User: The target is a plasmid stabilization protein from Bacillota, possibly a single domain of it, and the binder is a nanobody.

Target sequence: MKMEYEIIFSPRARKDFKKIDRETKTKVKEALKGILAVPPKGDIKKLKGFQGRFRLRVGYWRILYSLDRKIGELIVLEILPRKDAYK

Starting nanobody: QVKLQQSGGGLVQPGGSLRLSCAASESIEYVKAVGWYRQAPGNQRELVATIRSNGRTNYADSVKGRFTISRDNAKNTVYLQMNNLEPGDTAVYYCNLQQRPNLFSVTDYWGQGTQVTVSS

Predicted complex (target, then binder):
Amino acid sequence: MKMEYEIIFSPRARKDFKKIDRETKTKVKEALKGILAVPPKGDIKKLKGFQGRFRLRVGYWRILYSLDRKIGELIVLEILPRKDAYK
Amino acid sequence: QVKLQQSGGGLVQPGGSLRLSCAASESIEYVKAVGWYRQAPGNQRELVATIRSNGRTNYADSVKGRFTISRDNAKNTVYLQMNNLEPGDTAVYYCNLQQRPNLFSVTDYWGQGTQVTVSS
């Protein structure tokens, strides 16, 4: 590949990431690496009505991200629990 | 609102070395870039060195081989090791952090500035 993707957190995602526990942080980091693999790995869904936006599921968490192939950036927008991520 | 606190700098003879430090109030892991710019009197602020989220570095031609940028993500700190300093390196050095709120915008944060003076 000519260009490797860079993982970047938005300000919102940085706040979200700060709040999650260490075990979850590790899982999120590994899952993000998975979507950059060839072939991409993970429970990925393209979001309707939002150009260039995707959702990656990681256990009880959802990672919302944007991908720009031209500049080689993956921007994590939000890290959200599922509705049923109650303890 | 990322705050950047700089330290290091000062007065040094030609050929000397200095190390600049910049501590961020938030994690610098997964930001777009962190780096150093400098501004001499009467000049525009110019890039010195950057390090991107994936570890790639970029240097101004005038400092290649003499300056080294590095970071410590655990301490949220970026460093500039400056070796073989020349009078032309005299400037105020500014730490910079770039965030990417979305695909279409970049937000810059700046440190307070540190004077580096190279004189005989």

Where does it sit?

Model: All structures and binding effects here are computed, not measured. The site centers on the target's strand from Glu6 to Phe9, with Pro11, Arg14 and Lys29 in nearby helices and Ser66, Asp68, Glu73 and Ile75 in other strands. All three CDR loops make contact. Numbering is sequential along each chain, not by an antibody scheme.

User: What does Leu103→Ile do in the binder's CDR3?

Model: The modelled interaction gets stronger, making this the working design. Isoleucine stays against the target's Asp68 and Ile75 but leaves Ser66. The binder's Arg100 gains a salt bridge to Asp68, while its Ser53 loses a hydrogen bond to the target's Glu6. The changed branching may help the loop settle.

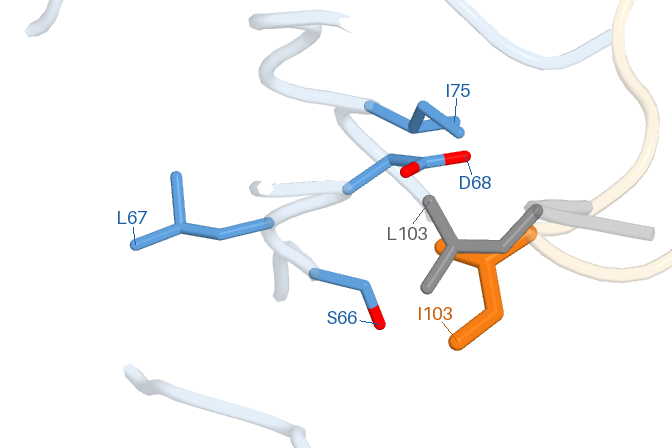
Leu103→Ile near the target's Ser66, Asp68 and Ile75, with the old side chain gray, the new one orange and target residues blue. These views use one predicted model apiece and draw its polar contacts as dashes; the description keeps to bonds found in a majority of the models.

User: And Tyr30→Phe in CDR1 with Asn54→Ser in CDR2?

Model: The pair is computed to be favorable and is carried forward. Phe30, like tyrosine, rests against the target's Ile7, Ile8, Phe9 and Lys29, with a backbone hydrogen bond to Phe9. Ser54 and Ser53 gain hydrogen bonds to the target's Glu6, although the Arg100 bridge to Asp68 and one from the binder's Glu26 to Arg14 disappear. Small serines may fit Glu6 better, but this trial cannot separate the substitutions.

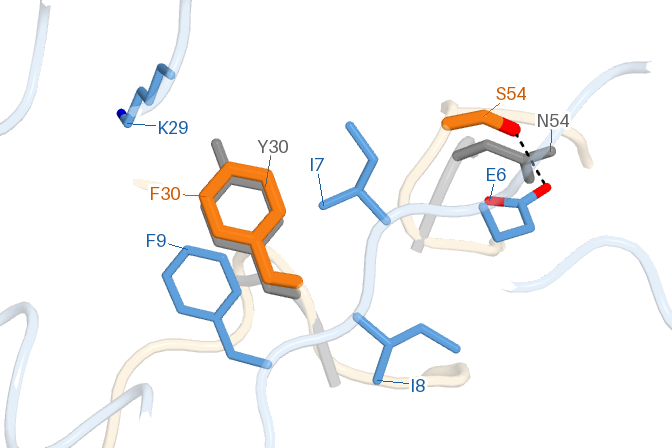
Tyr30→Phe and Asn54→Ser with the target's Glu6 to Phe9 and Lys29.

User: What about Arg52→Leu in CDR2?

Model: Predicted binding is essentially unchanged, so arginine stays. Both side chains simply lie against the target's Glu6, suggesting the charge matters little here.

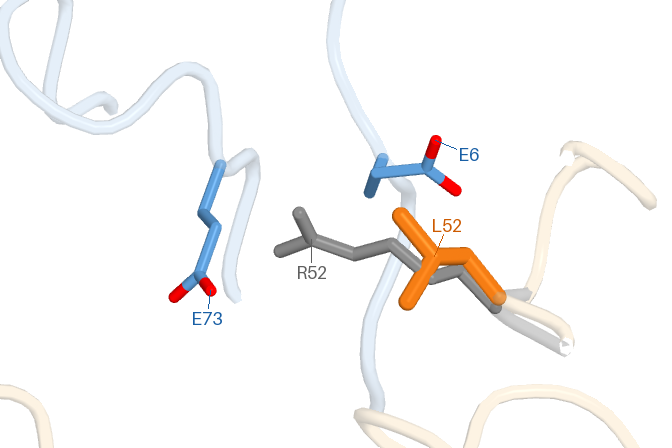
Arg52→Leu beside the target's Glu6 and Glu73.

User: How does Arg100→Val fare in CDR3?

Model: It is computed to be unfavorable and is dropped. Valine keeps contact with the target's Ile8 but cannot form arginine's salt bridge to Glu73, the likely cost.

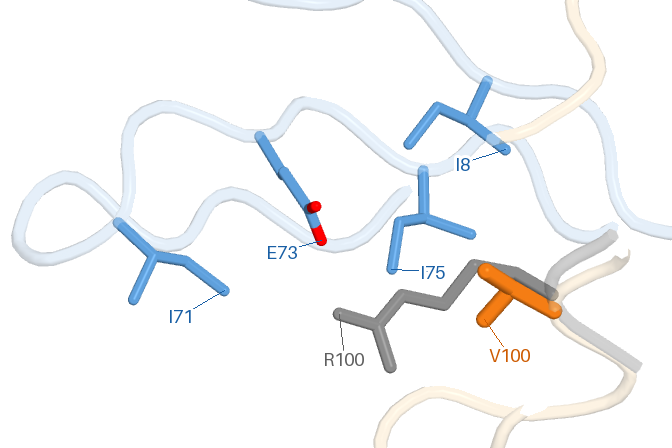
Arg100→Val near the target's Ile8, Glu73 and Ile75.

User: Suppose Glu29→Ile in CDR1 comes with Ser53→Thr in CDR2?

Model: The modelled interaction gets much weaker, and the pair is discarded. Glu29 normally forms a salt bridge with the target's Lys29, while Ser53 hydrogen-bonds to Glu6 and the Ile7 backbone. The variant cannot be placed reliably, so lost charge and crowding by threonine are only possibilities.

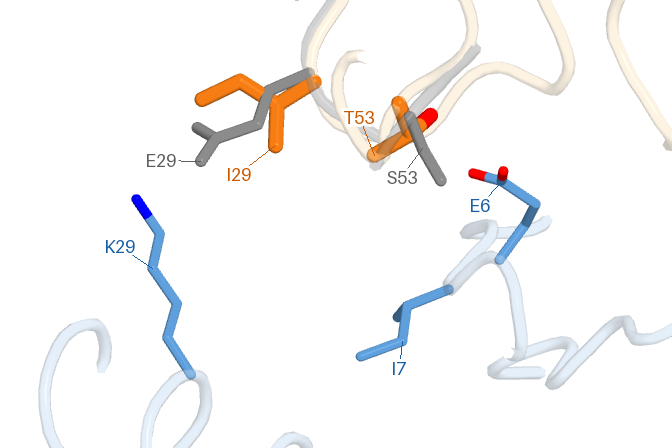
Glu29→Ile and Ser53→Thr overlaid on the earlier pose, near the target's Glu6, Ile7 and Lys29.

User: What happens with Phe30→Glu?

Model: This is computed to be strongly unfavorable, so phenylalanine remains. No dependable binding arrangement emerges. Replacing a ring with a carboxylate probably suits the nonpolar surface around the target's Ile7, Ile8 and Phe9 poorly.

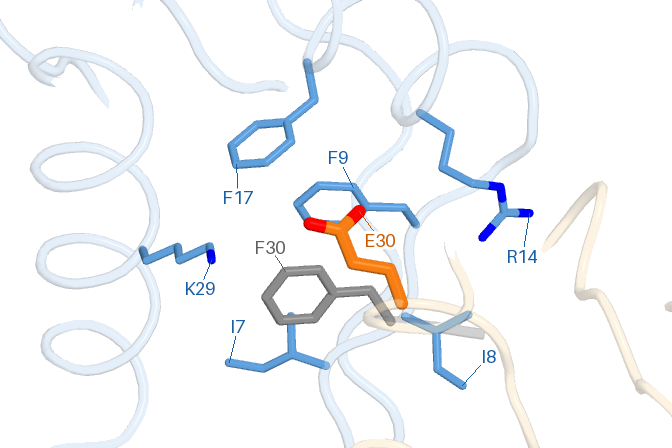
Phe30→Glu overlaid on the earlier pose, among the target's Ile7, Ile8, Phe9 and Lys29.

User: And Lys32→Asp in CDR1 with Pro101→Val in CDR3?

Model: The modelled interaction holds about level, and neither is adopted. Asp32 still meets the target's Ile8, but puts a like charge beside Glu73 where lysine forms a salt bridge. Valine, like proline, only grazes the target's Pro11. New hydrogen bonds, from the binder's Arg56 to the Glu4 backbone and from its Arg100 backbone to Arg14, may compensate.

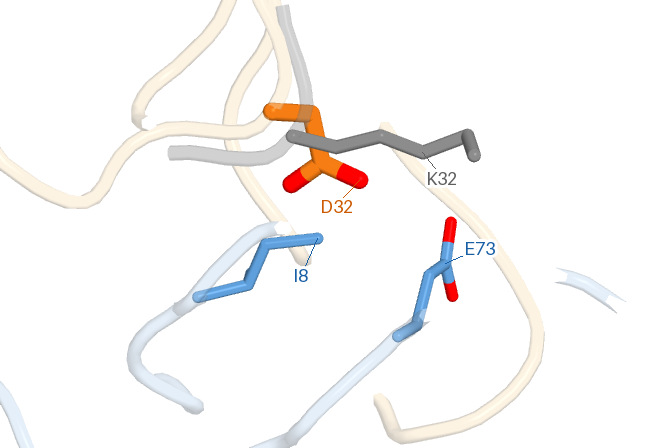
Lys32→Asp beside the target's Ile8 and Glu73.

User: What does Gln99→Asp do in CDR3?

Model: It is computed to be favorable and joins the working design. Glutamine only brushes the target's Arg14, whereas aspartate forms a salt bridge with it and rests against Pro11. The binder's Arg100 also leaves Ile8 for Ile75 and regains its bridge to Asp68. Matching Arg14's positive charge plausibly anchors the loop.

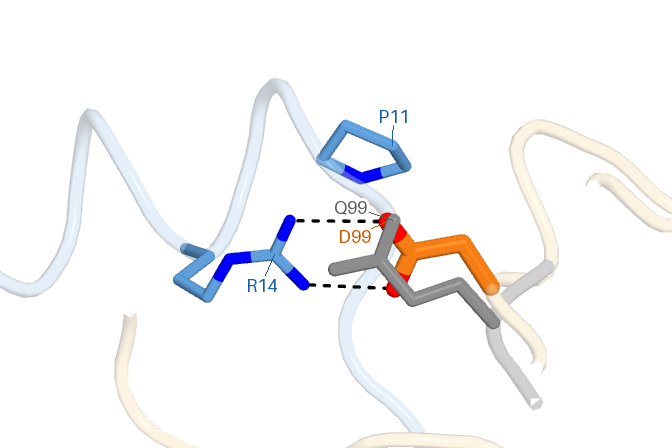
Gln99→Asp with the target's Pro11 and Arg14.

User: How about Phe30→Ile with Arg56→Lys in CDR2?

Model: Together they make the modelled interaction far weaker and are set aside. Ile30 keeps its hold on the target's Phe9 and touches Arg14, but loses Ile7, Ile8 and Lys29. Lys56 pairs with the target's Glu4 instead of Glu6. Losing the ring's broad coverage may matter, though either substitution could be responsible.

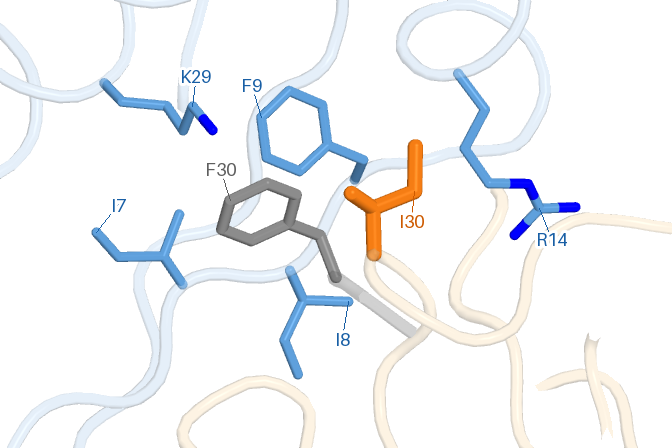
Phe30→Ile near the target's Ile7, Ile8, Phe9, Arg14 and Lys29.

User: What about Ile103→Val?

Model: The computed effect is roughly neutral, and isoleucine stays. Valine still reaches the target's Ile75 but not Asp68, and the binder's Arg100 trades its Asp68 bridge for contact with Ile8. A smaller branched side chain seems sufficient.

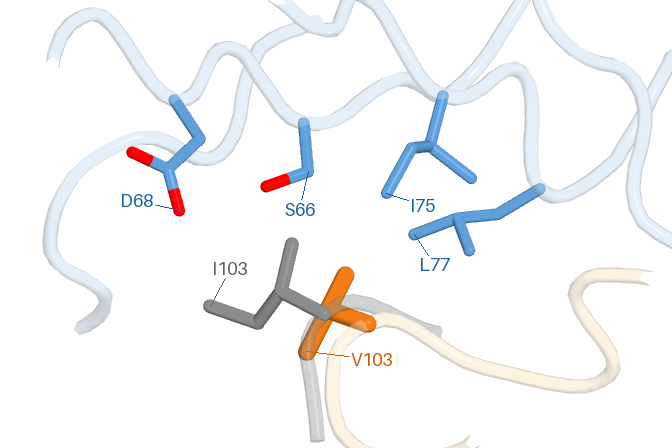
Ile103→Val near the target's Ser66, Asp68, Ile75 and Leu77.

User: And Phe30→Tyr on its own?

Model: Predicted binding hardly moves, so Phe30 is kept. Both rings make the same contacts, and the hydroxyl appears unimportant. This hints that Asn54→Ser supplies the earlier paired gain.

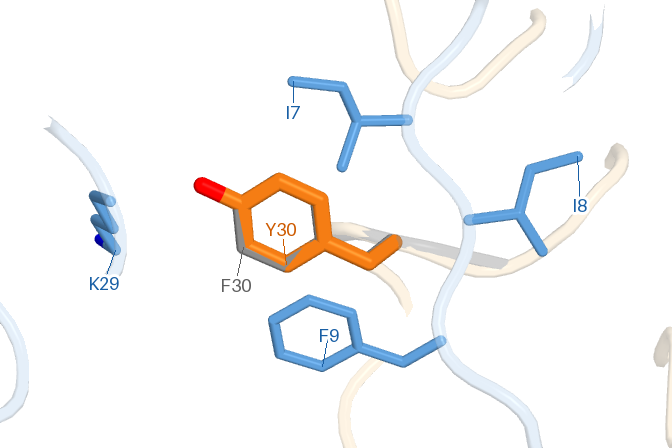
Phe30→Tyr against the target's Ile7, Ile8, Phe9 and Lys29.

User: What comes of Asn102→Ile in CDR3?

Model: The modelled interaction weakens, so asparagine stays. It only skims the target's Ile75 and Leu77, and isoleucine finds no lasting contact. The binder's Asp99 loses Pro11 and its Arg100 loses the Asp68 bridge, suggesting that Asn102 supports the loop's shape.

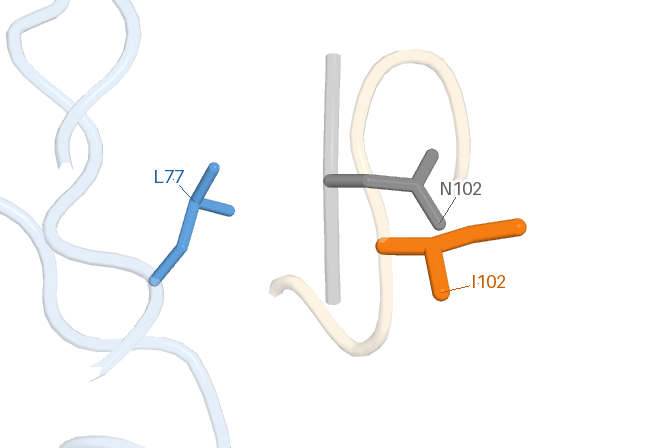
Asn102→Ile near the target's Leu77.

User: And Phe30→Tyr combined with Pro101→Ser?

Model: That combination is computed to be unfavorable and is not kept. Tyrosine preserves the ring's contacts and is neutral alone, which points to Ser101. It only grazes the target's Ser10 and Pro11, where proline sits against Pro11, and the Arg100 bridge to Asp68 disappears. Since valine is tolerated in an earlier pair, nonpolar bulk may matter more than proline itself.

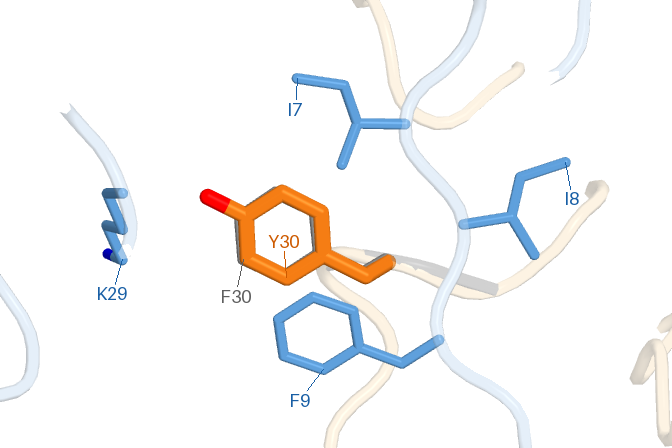
Phe30→Tyr with the target's Ile7, Ile8, Phe9 and Lys29.

User: What do Phe30→Met and Ser53→Leu do together?

Model: The modelled interaction becomes much weaker, and both are dropped. Met30 keeps the target's Phe9 but shifts from Ile7, Ile8 and Lys29 toward Arg14 and Phe17. Leu53 touches Ile8 but gives up serine's hydrogen bonds to Glu6 and Ile7, and the binder's Arg56 loses its Glu6 bridge. Either substitution could loosen the grip on this strand.

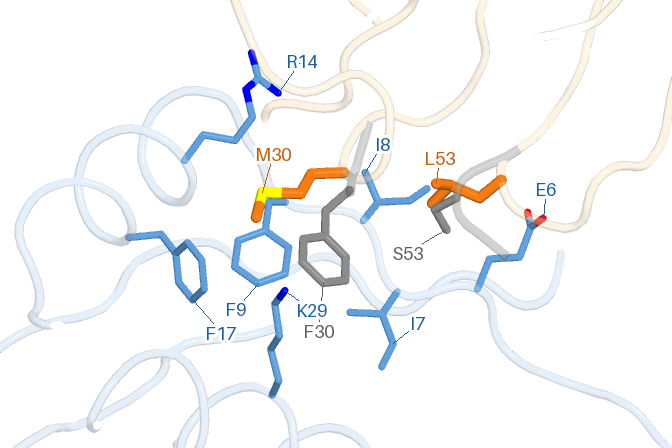
Phe30→Met and Ser53→Leu near the target's Glu6 to Phe9, Arg14, Phe17 and Lys29.

User: What about Ser27→Trp in CDR1?

Model: Tryptophan is computed to be unfavorable, so serine remains. It extends serine's contact with the target's Arg14 to Phe9 and Phe17, while the binder's Arg100 loses Asp68 and touches Ile8. That same shift is harmless with Val103, so the contacts do not clearly explain the decline.

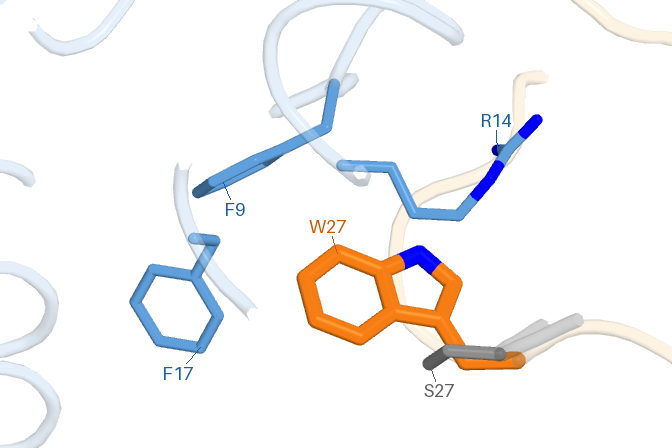
Ser27→Trp beside the target's Phe9, Arg14 and Phe17.

User: And Val31→Pro in CDR1 with Arg56→Thr?

Model: The pair is computed to be highly unfavorable and is rejected. Val31 lightly touches the target's Ile8 and Arg14, and Arg56 bridges to Glu6, but the variant's placement is too uncertain to compare. Proline might distort the backbone beside Phe30, and threonine cannot make the salt bridge; their shares are unknown.

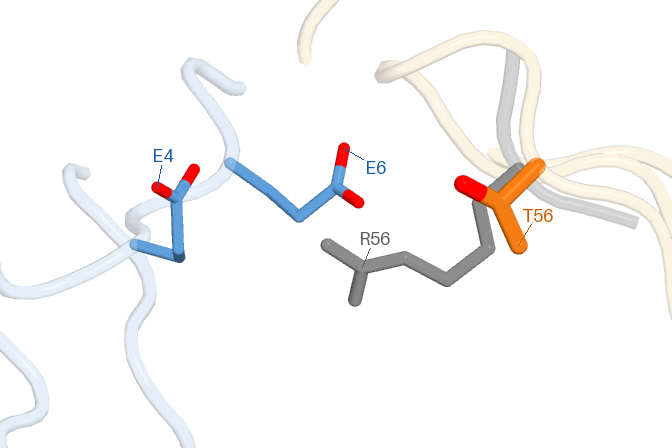
Arg56→Thr overlaid on the earlier pose, near the target's Glu4 and Glu6.

User: Which design comes out best overall?

Model: The one carrying Tyr30→Phe, Asn54→Ser, Gln99→Asp and Leu103→Ile. Its modelled interaction is far stronger than the starting nanobody's, with a confidently predicted interface.

Final sequence: QVKLQQSGGGLVQPGGSLRLSCAASESIEFVKAVGWYRQAPGNQRELVATIRSSGRTNYADSVKGRFTISRDNAKNTVYLQMNNLEPGDTAVYYCNLQDRPNIFSVTDYWGQGTQVTVSS

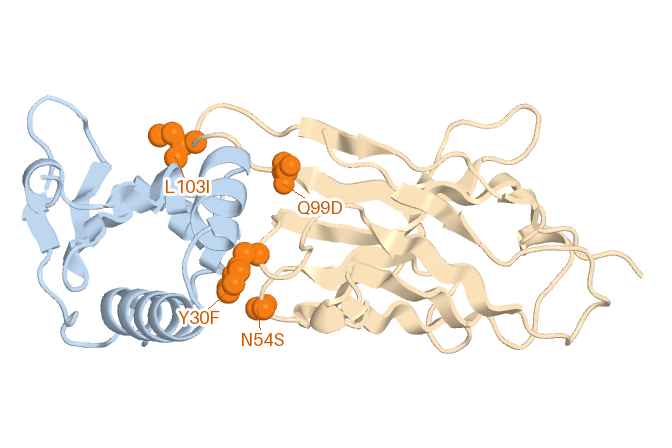
The final complex, with the target pale blue, the binder pale orange and side chains differing from the start as orange spheres.

User: So what does this target want from a binder?

Model: The predictions favor an aromatic ring at binder position 30, covering the target's Ile7 to Phe9 and Lys29. They favor Asp99 facing Arg14, Arg100 facing Glu73 and Asp68, and isoleucine or valine at 103 against Ile75. Small hydrogen-bonding side chains at 53 and 54 appear to suit Glu6. Glu29 and Arg56 are worth keeping for their salt bridges, though neither is changed alone, while position 52 tolerates leucine.

The predictions discourage a negative charge at binder position 30, valine at 100, tryptophan at 27, isoleucine at 102 and probably serine at 101. Non-aromatic hydrophobic residues at 30, larger residues at 53 and proline at 31 are also suspect, on evidence from paired substitutions only.